# Nanobody mutations against an Actinomycetes PIN domain-containing protein

The target was a PIN domain-containing protein from Actinomycetes: MTRIVIDAQICVALIRHDVVLSAEHQLVAPAVLRSDVLNVLFGEVRAGRLSENQGRLELDQFAELKIRLLGDRVSRATAWKIARDLGWADPRPAEYLAVARLQADLLVTDDPHLLTGAKGITPVANRDALNQPPQLKISD

The starting nanobody, numbered sequentially rather than by an antibody scheme, was: EVKLVESGGGLVQPGGSLRLSCAASGSDFIFRAMGWYRQTPGKQRDLVADIIGPGFIRYGDSVKGRFTISRDNTKNTVYLQMNSLKPEDTAVYYCYGWLPGRGFYWGQGTQVTVSS

Co-folded model of the target and the binder:
Amino acid sequence: MTRIVIDAQICVALIRHDVVLSAEHQLVAPAVLRSDVLNVLFGEVRAGRLSENQGRLELDQFAELKIRLLGDRVSRATAWKIARDLGWADPRPAEYLAVARLQADLLVTDDPHLLTGAKGITPVANRDALNQPPQLKISD
Amino acid sequence: EVKLVESGGGLVQPGGSLRLSCAASGSDFIFRAMGWYRQTPGKQRDLVADIIGPGFIRYGDSVKGRFTISRDNTKNTVYLQMNSLKPEDTAVYYCYGWLPGRGFYWGQGTQVTVSS
């Protein structure tokens, strides 16, 4: 299985069926994903883009997604170093890069800062990588 | 010491084909991802194609339908079949390998030139 790190926006896209997951992929994320999903949904409700009932429904749907939460002392130390080296004021987004670097194969995100920051650290793609059908094999 | 060595580059006419190969030496592990980037002078390296894990394959938009990447997942080798080559495909092609916890490994590059 390919281990793919996702962030909160990709997680919400999965809930809304804007992205479809192949059975050959395993979703992983740092534990901060829970807080980041909460923040995204709450922010959309507060901005008037999502009703409160829908926001709470989507939070429940998040809890049902099959995502393995990873992270330990080493990944948090790695996140600190990444954030420092990239000049980021907040190490929380760097936890996604650390988990991807240490424990996964690919990071999928639409966040331009993660897309840029991941270069040279881990393989990275936007959501289009999850929607692509398998390449047809040509024999030999 | 782990080294990646590309082969199969060269000069070819538009519409022609080339097959690039890349093999690692000195590793006691199998890369989780292998693939190809290319670079023209004055530009950043661009993804050409890669295989990530057992079957996650990516192609750059400009090469879809013309290039085919393959590898044996039990070996540190990766191949790139390049068909219908265009002058825009002229670049240095770099092989890479990736392993969680170890990071990226890069080859020295092989020149591909598509010209009459």

Every structure and effect on binding reported here was computed, and none was measured experimentally.

## W98->V + P100->S

The W98->V + P100->S mutations were predicted to reduce affinity sharply. In the binder's CDR3, W98 had rested against target R101, I121, T122 and P123, while P100 grazed target residues 101–105. The variant could not be placed reliably, and the effects of losing the aromatic ring and the rigid proline were inseparable.

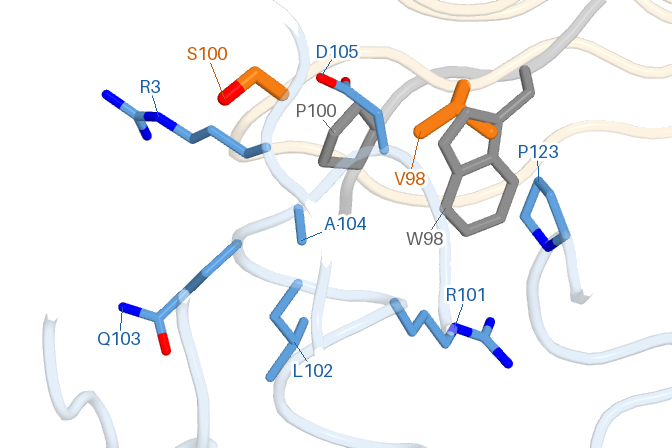
W98->V + P100->S near target R101, A104 and P123, with old side chains gray, new ones orange and target residues blue. In every panel, a dashed line is a polar contact in that particular model; the text counts only contacts that most of the models share.

## R102->D

With R102->D, the complex was expected to form about as readily. This CDR3 position went from marginal contact with target R101 to a backbone hydrogen bond with it. The tolerated charge reversal suggested that the side chain mattered little, and the mutation was not kept.

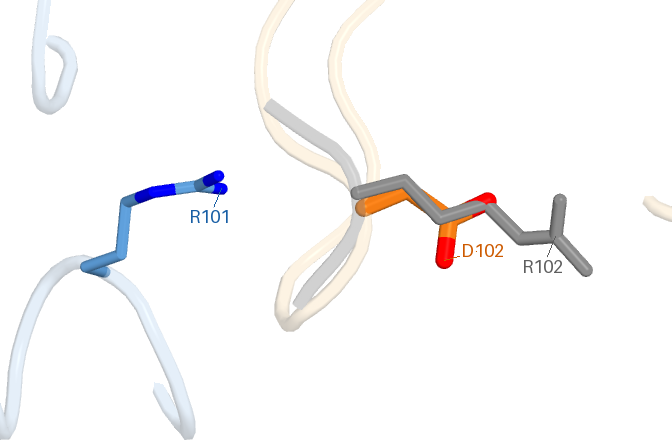
R102->D beside target R101.

## I52->Y

As a result of I52->Y, predicted affinity fell steeply. I52, in CDR2, had packed against target D105 and L106 and hydrogen-bonded through its backbone to target T2. No dependable binding mode emerged with tyrosine, whose ring may have been too bulky.

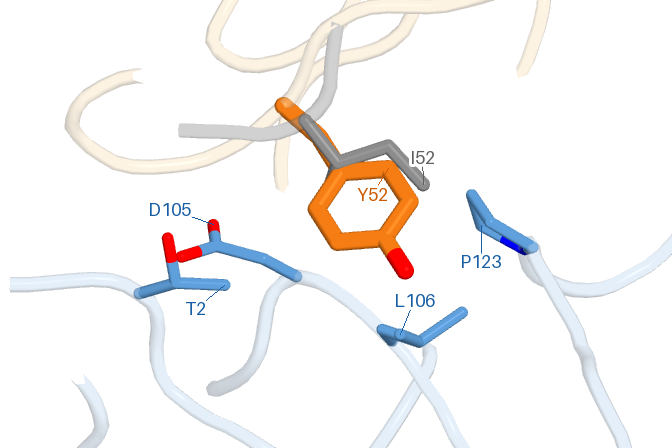
I52->Y overlaid on the earlier pose, with target T2, D105 and L106.

## P54->R

The mutation P54->R brought a large decline in modelled binding. The CDR2 proline had lain against target M1 and T2, whereas the variant had no reliable placement. A long, positive side chain may have been a poor match for the target's N-terminus.

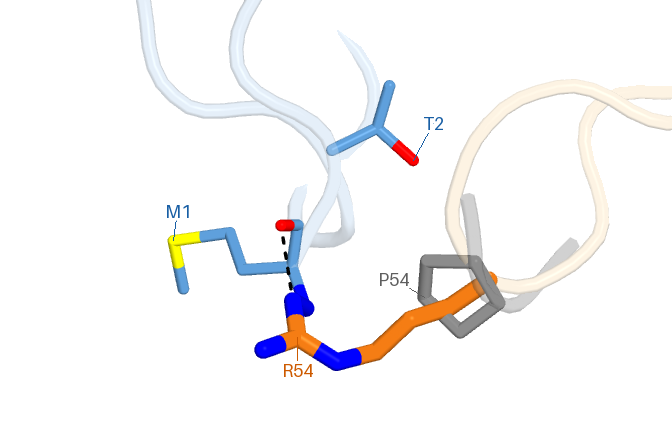
P54->R beside target M1 and T2.

## R32->K

The R32->K variant was predicted to bind far more weakly than the running best. In CDR1, lysine kept the salt bridge to target D105 but lost arginine's packing against that residue and its hydrogen bond to the target M1 backbone. Charge alone appeared insufficient, probably because arginine's broad guanidinium group can engage several partners at once.

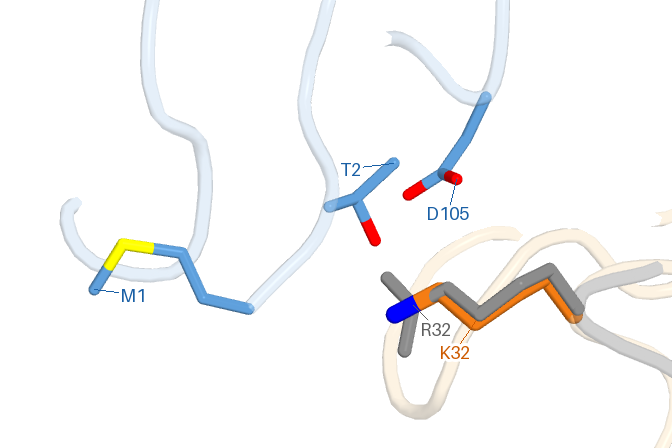
R32->K with target M1, T2 and D105.

## G101->H + G103->F

In predicted binding, G101->H + G103->F fell far short of the running best. In CDR3, G101 had formed a backbone-to-backbone hydrogen bond with target R101, which G103 only brushed. The variant's position on the target was uncertain. The loop may have needed glycine's flexibility or small size at either site.

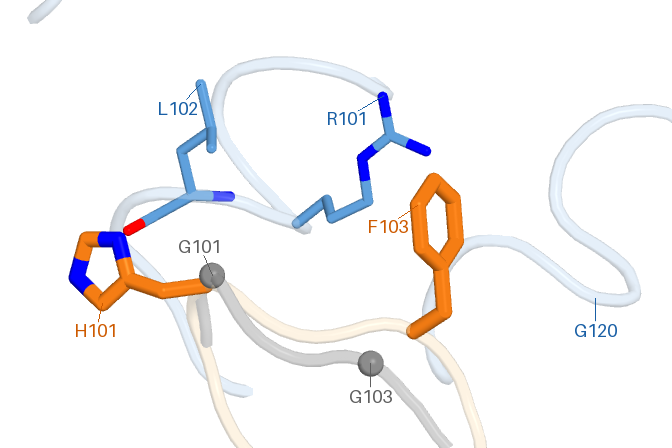
G101->H + G103->F near target R101, L102 and G120.

## D28->T + P54->D

The D28->T + P54->D mutations enhanced predicted affinity, and both entered the running best. Where proline had only packed against the target, D54 kept contact with M1, hydrogen-bonded to the M1 backbone and used its own backbone to bond to T2. Binder position 28, in CDR1, made no lasting contact before or after. The contacts pointed to position 54, but neither mutation was tested alone.

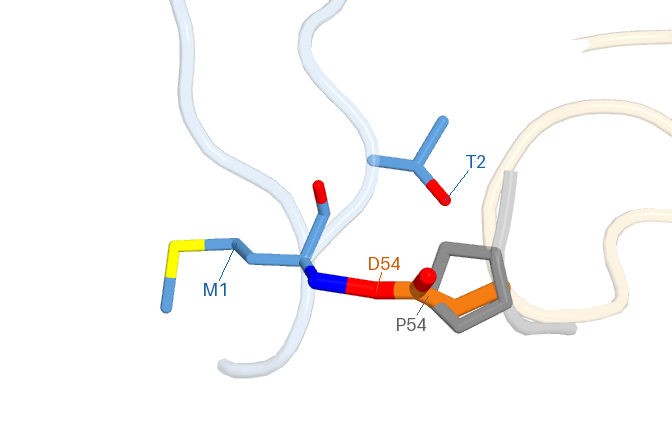
P54->D beside target M1 and T2.

## G53->R

After G53->R, the complex was expected to form much less readily. The CDR2 glycine had only skimmed target T2 and D105, yet the arginine variant could not be positioned with confidence. There may have been little room for a side chain.

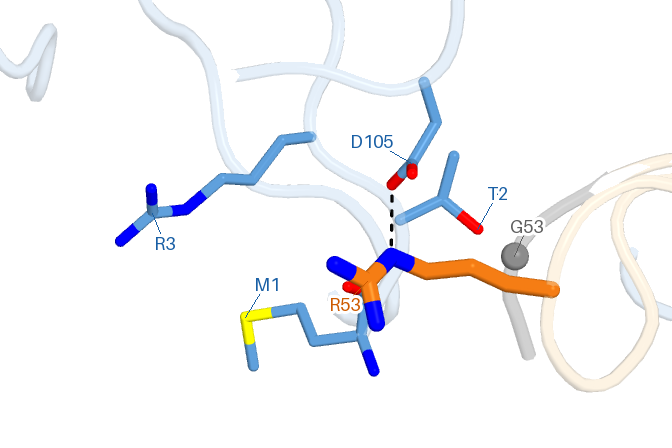
G53->R near target M1, T2, R3 and D105.

## I52->Q

With I52->Q, computed affinity decreased greatly. Isoleucine's packing against target D105 and L106 gave way to an ill-defined complex. Glutamine is only slightly larger, so polarity or shape was a likelier cause than bulk.

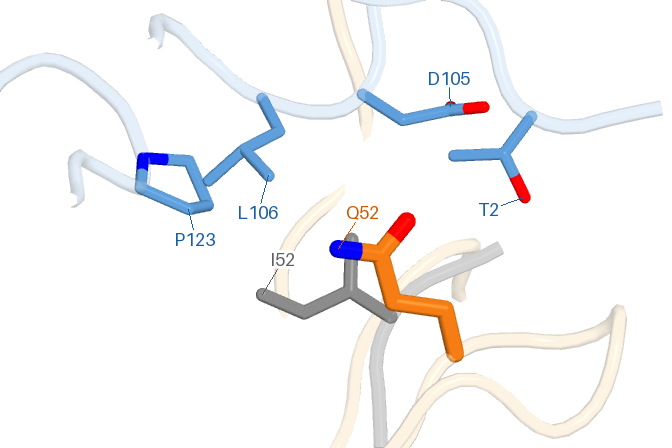
I52->Q overlaid on the earlier pose, with target T2, D105 and L106.

## D54->I

The mutation D54->I led to a decline in predicted binding. Isoleucine kept the backbone hydrogen bond to target T2 but lost both the packing and the hydrogen bond at target M1. A new contact between binder P100 and target A104 apparently did not compensate.

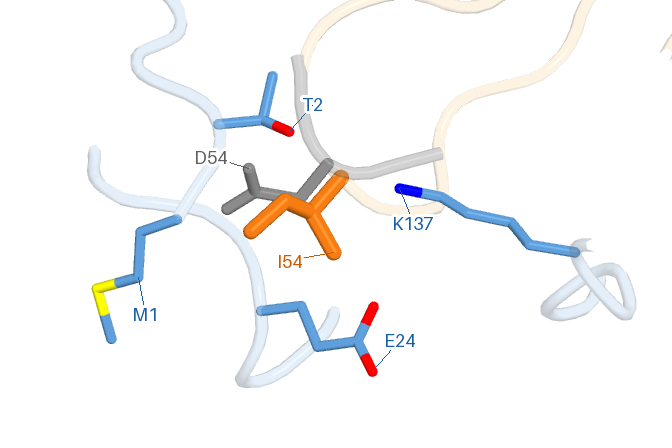
D54->I with target M1, T2, E24 and K137.

## G53->N

The G53->N variant was expected to bind much more weakly than the running best. Glycine had sat lightly beside target T2 and D105, and asparagine, like arginine, yielded no trustworthy complex. This suggested tight space or a backbone conformation suited to glycine.

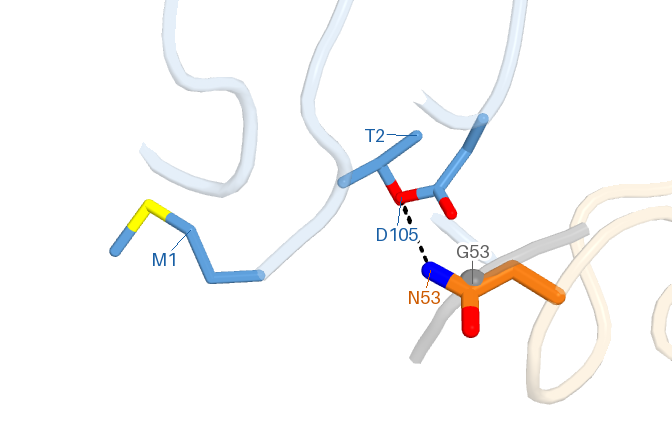
G53->N near target M1, T2 and D105.

## I52->R

In modelled binding, I52->R trailed the running best by a wide margin. No reliable arrangement replaced isoleucine's contacts with target D105 and L106. Although D105 is acidic, burying a long, charged side chain beside L106 was probably costly.

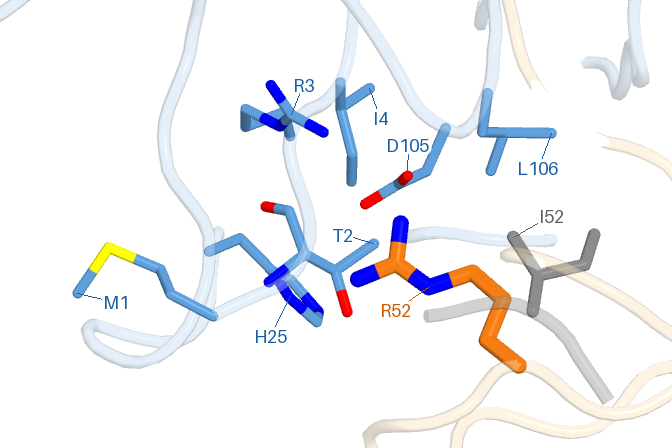
I52->R overlaid on the earlier pose, with target T2, H25, D105 and L106.

## W98->F

The W98->F mutation enhanced predicted affinity and was carried forward. Tryptophan had contacted target R101, A104, D105, T122 and P123, of which phenylalanine kept T122 and P123. Meanwhile, binder P100 gained packing against target A104, and binder G101 gained a backbone-to-backbone hydrogen bond with target L102. The smaller ring may have let CDR3 settle closer.

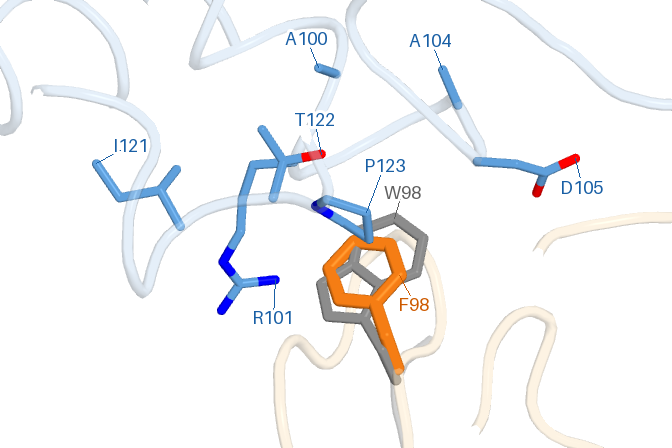
W98->F among target R101, A104, D105, T122 and P123.

## I52->E

With I52->E, the complex was predicted to form far less readily. Isoleucine had lain against target D105 and L106, but the variant had no well-defined placement. Glutamate probably offered L106 a poorer nonpolar partner and may also have repelled D105.

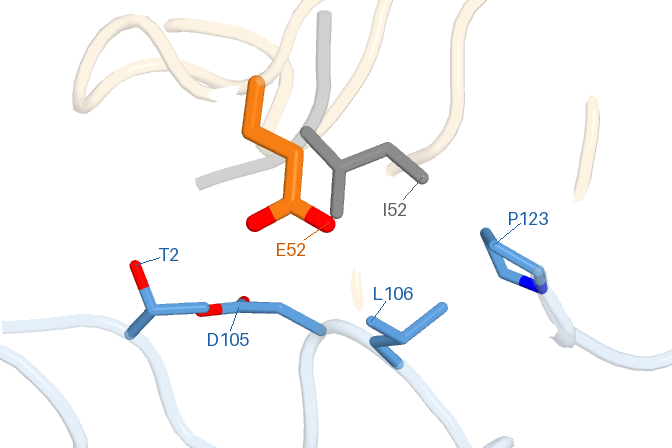
I52->E overlaid on the earlier pose, with target T2, D105 and L106.

## F56->L

As a result of F56->L, computed affinity increased, and the variant became the running best. The CDR2 phenylalanine had packed against target I4, H25, L106 and A129, whereas the smaller, still hydrophobic leucine retained only H25. These contacts did not explain the gain.

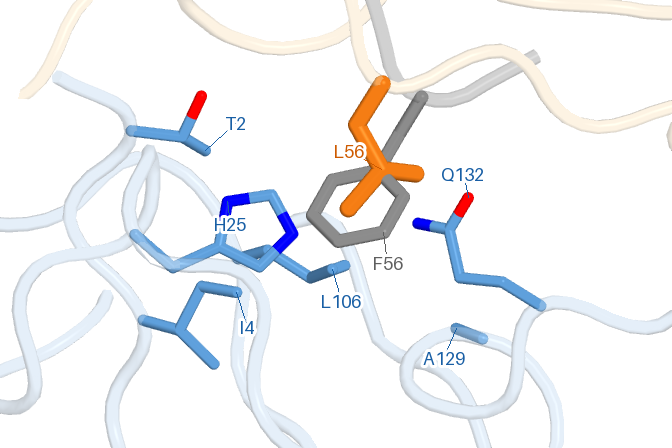
F56->L among target I4, H25, L106 and A129.

## P100->T

The mutation P100->T produced a steep decline in predicted binding. Proline had rested on target Q103 and A104, while threonine contacted target L102 and Q103 and hydrogen-bonded to the A104 backbone. The added bond may have been worth less than proline's fit or its restraint of CDR3.

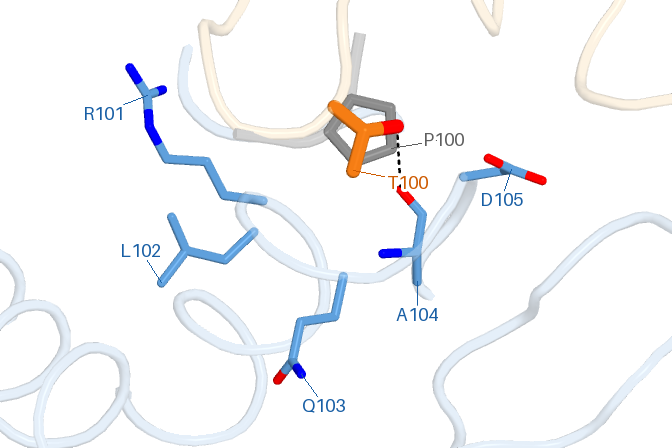
P100->T beside target L102, Q103 and A104.

## D54->V

The D54->V variant was predicted to bind about as well as the running best and was not kept. Valine lost the hydrogen bond to target M1 but preserved the backbone bond to target T2. Unlike isoleucine in an earlier background, it also still packed against M1, suggesting that compact fit mattered more than charge.

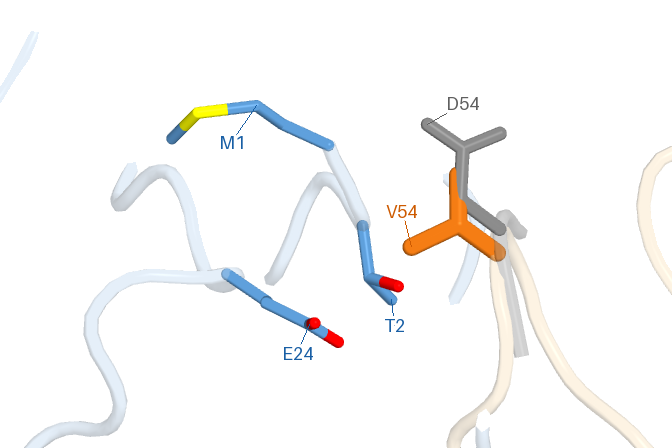
D54->V with target M1, T2 and E24.

## R32->W

In computed binding, R32->W greatly underperformed the running best. Arginine had linked target D105 and the M1 backbone, and no convincing complex emerged with tryptophan. Its bulky, neutral ring could not supply the salt bridge and may have crowded the site.

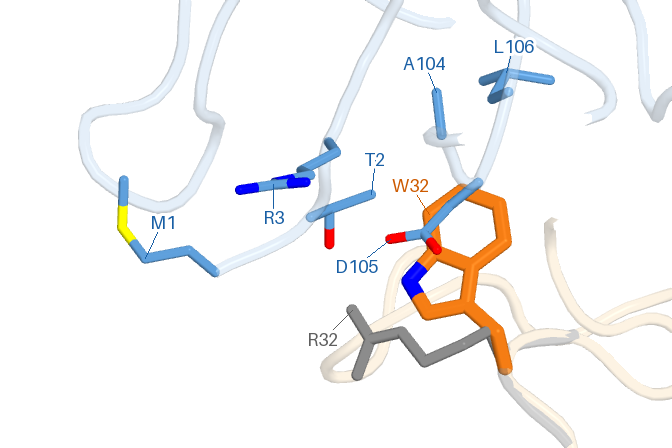
R32->W overlaid on the earlier pose, with target M1, T2 and D105.

## Final design: D28->T + P54->D + F56->L + W98->F

The best design overall was: EVKLVESGGGLVQPGGSLRLSCAASGSTFIFRAMGWYRQTPGKQRDLVADIIGDGLIRYGDSVKGRFTISRDNTKNTVYLQMNSLKPEDTAVYYCYGFLPGRGFYWGQGTQVTVSS

It was predicted to bind far better than the starting nanobody, and its interface was modelled with confidence.

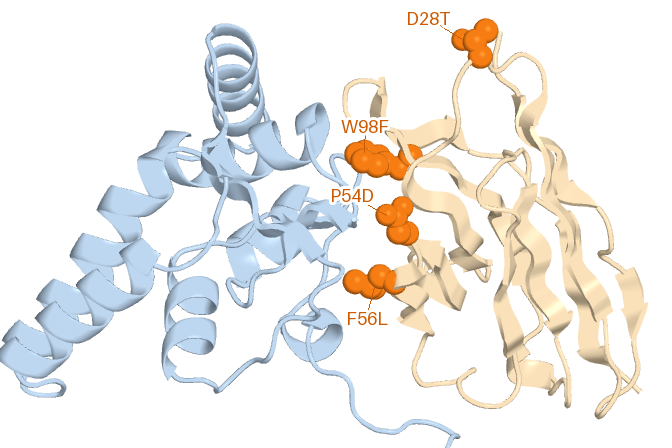
The final complex, with the target pale blue, the binder pale orange and side chains differing from the start as orange spheres.

## What the predictions favored

At the target's N-terminus and nearby D105 and L106, the predictions favored arginine at binder position 32, for its salt bridge, hydrogen bond and packing, along with hydrophobic isoleucine at 52 and glycine at 53. Every replacement tried at these positions was heavily penalized. Position 54 suited a compact residue, aspartate or valine, that touched target M1 and made a backbone hydrogen bond to T2. Leucine was preferred to phenylalanine at 56, against target H25.

In CDR3, the predictions favored phenylalanine over tryptophan at 98, against target R101, T122 and P123 in the final complex, and proline at 100. Binder G101 supplied backbone hydrogen bonds to target R101 and L102, while binder position 102 tolerated either charge. Binder R58 bonded to the target V124 backbone and binder F104 covered target residues 120–123, but neither was varied.

The changes to avoid were polar, charged or bulky residues at 52, larger side chains at 53 and 54, and loss of R32 or P100, as well as large rings at 101 and 103 together. Close fit appeared to serve this target better than added bulk or an extra hydrogen bond alone.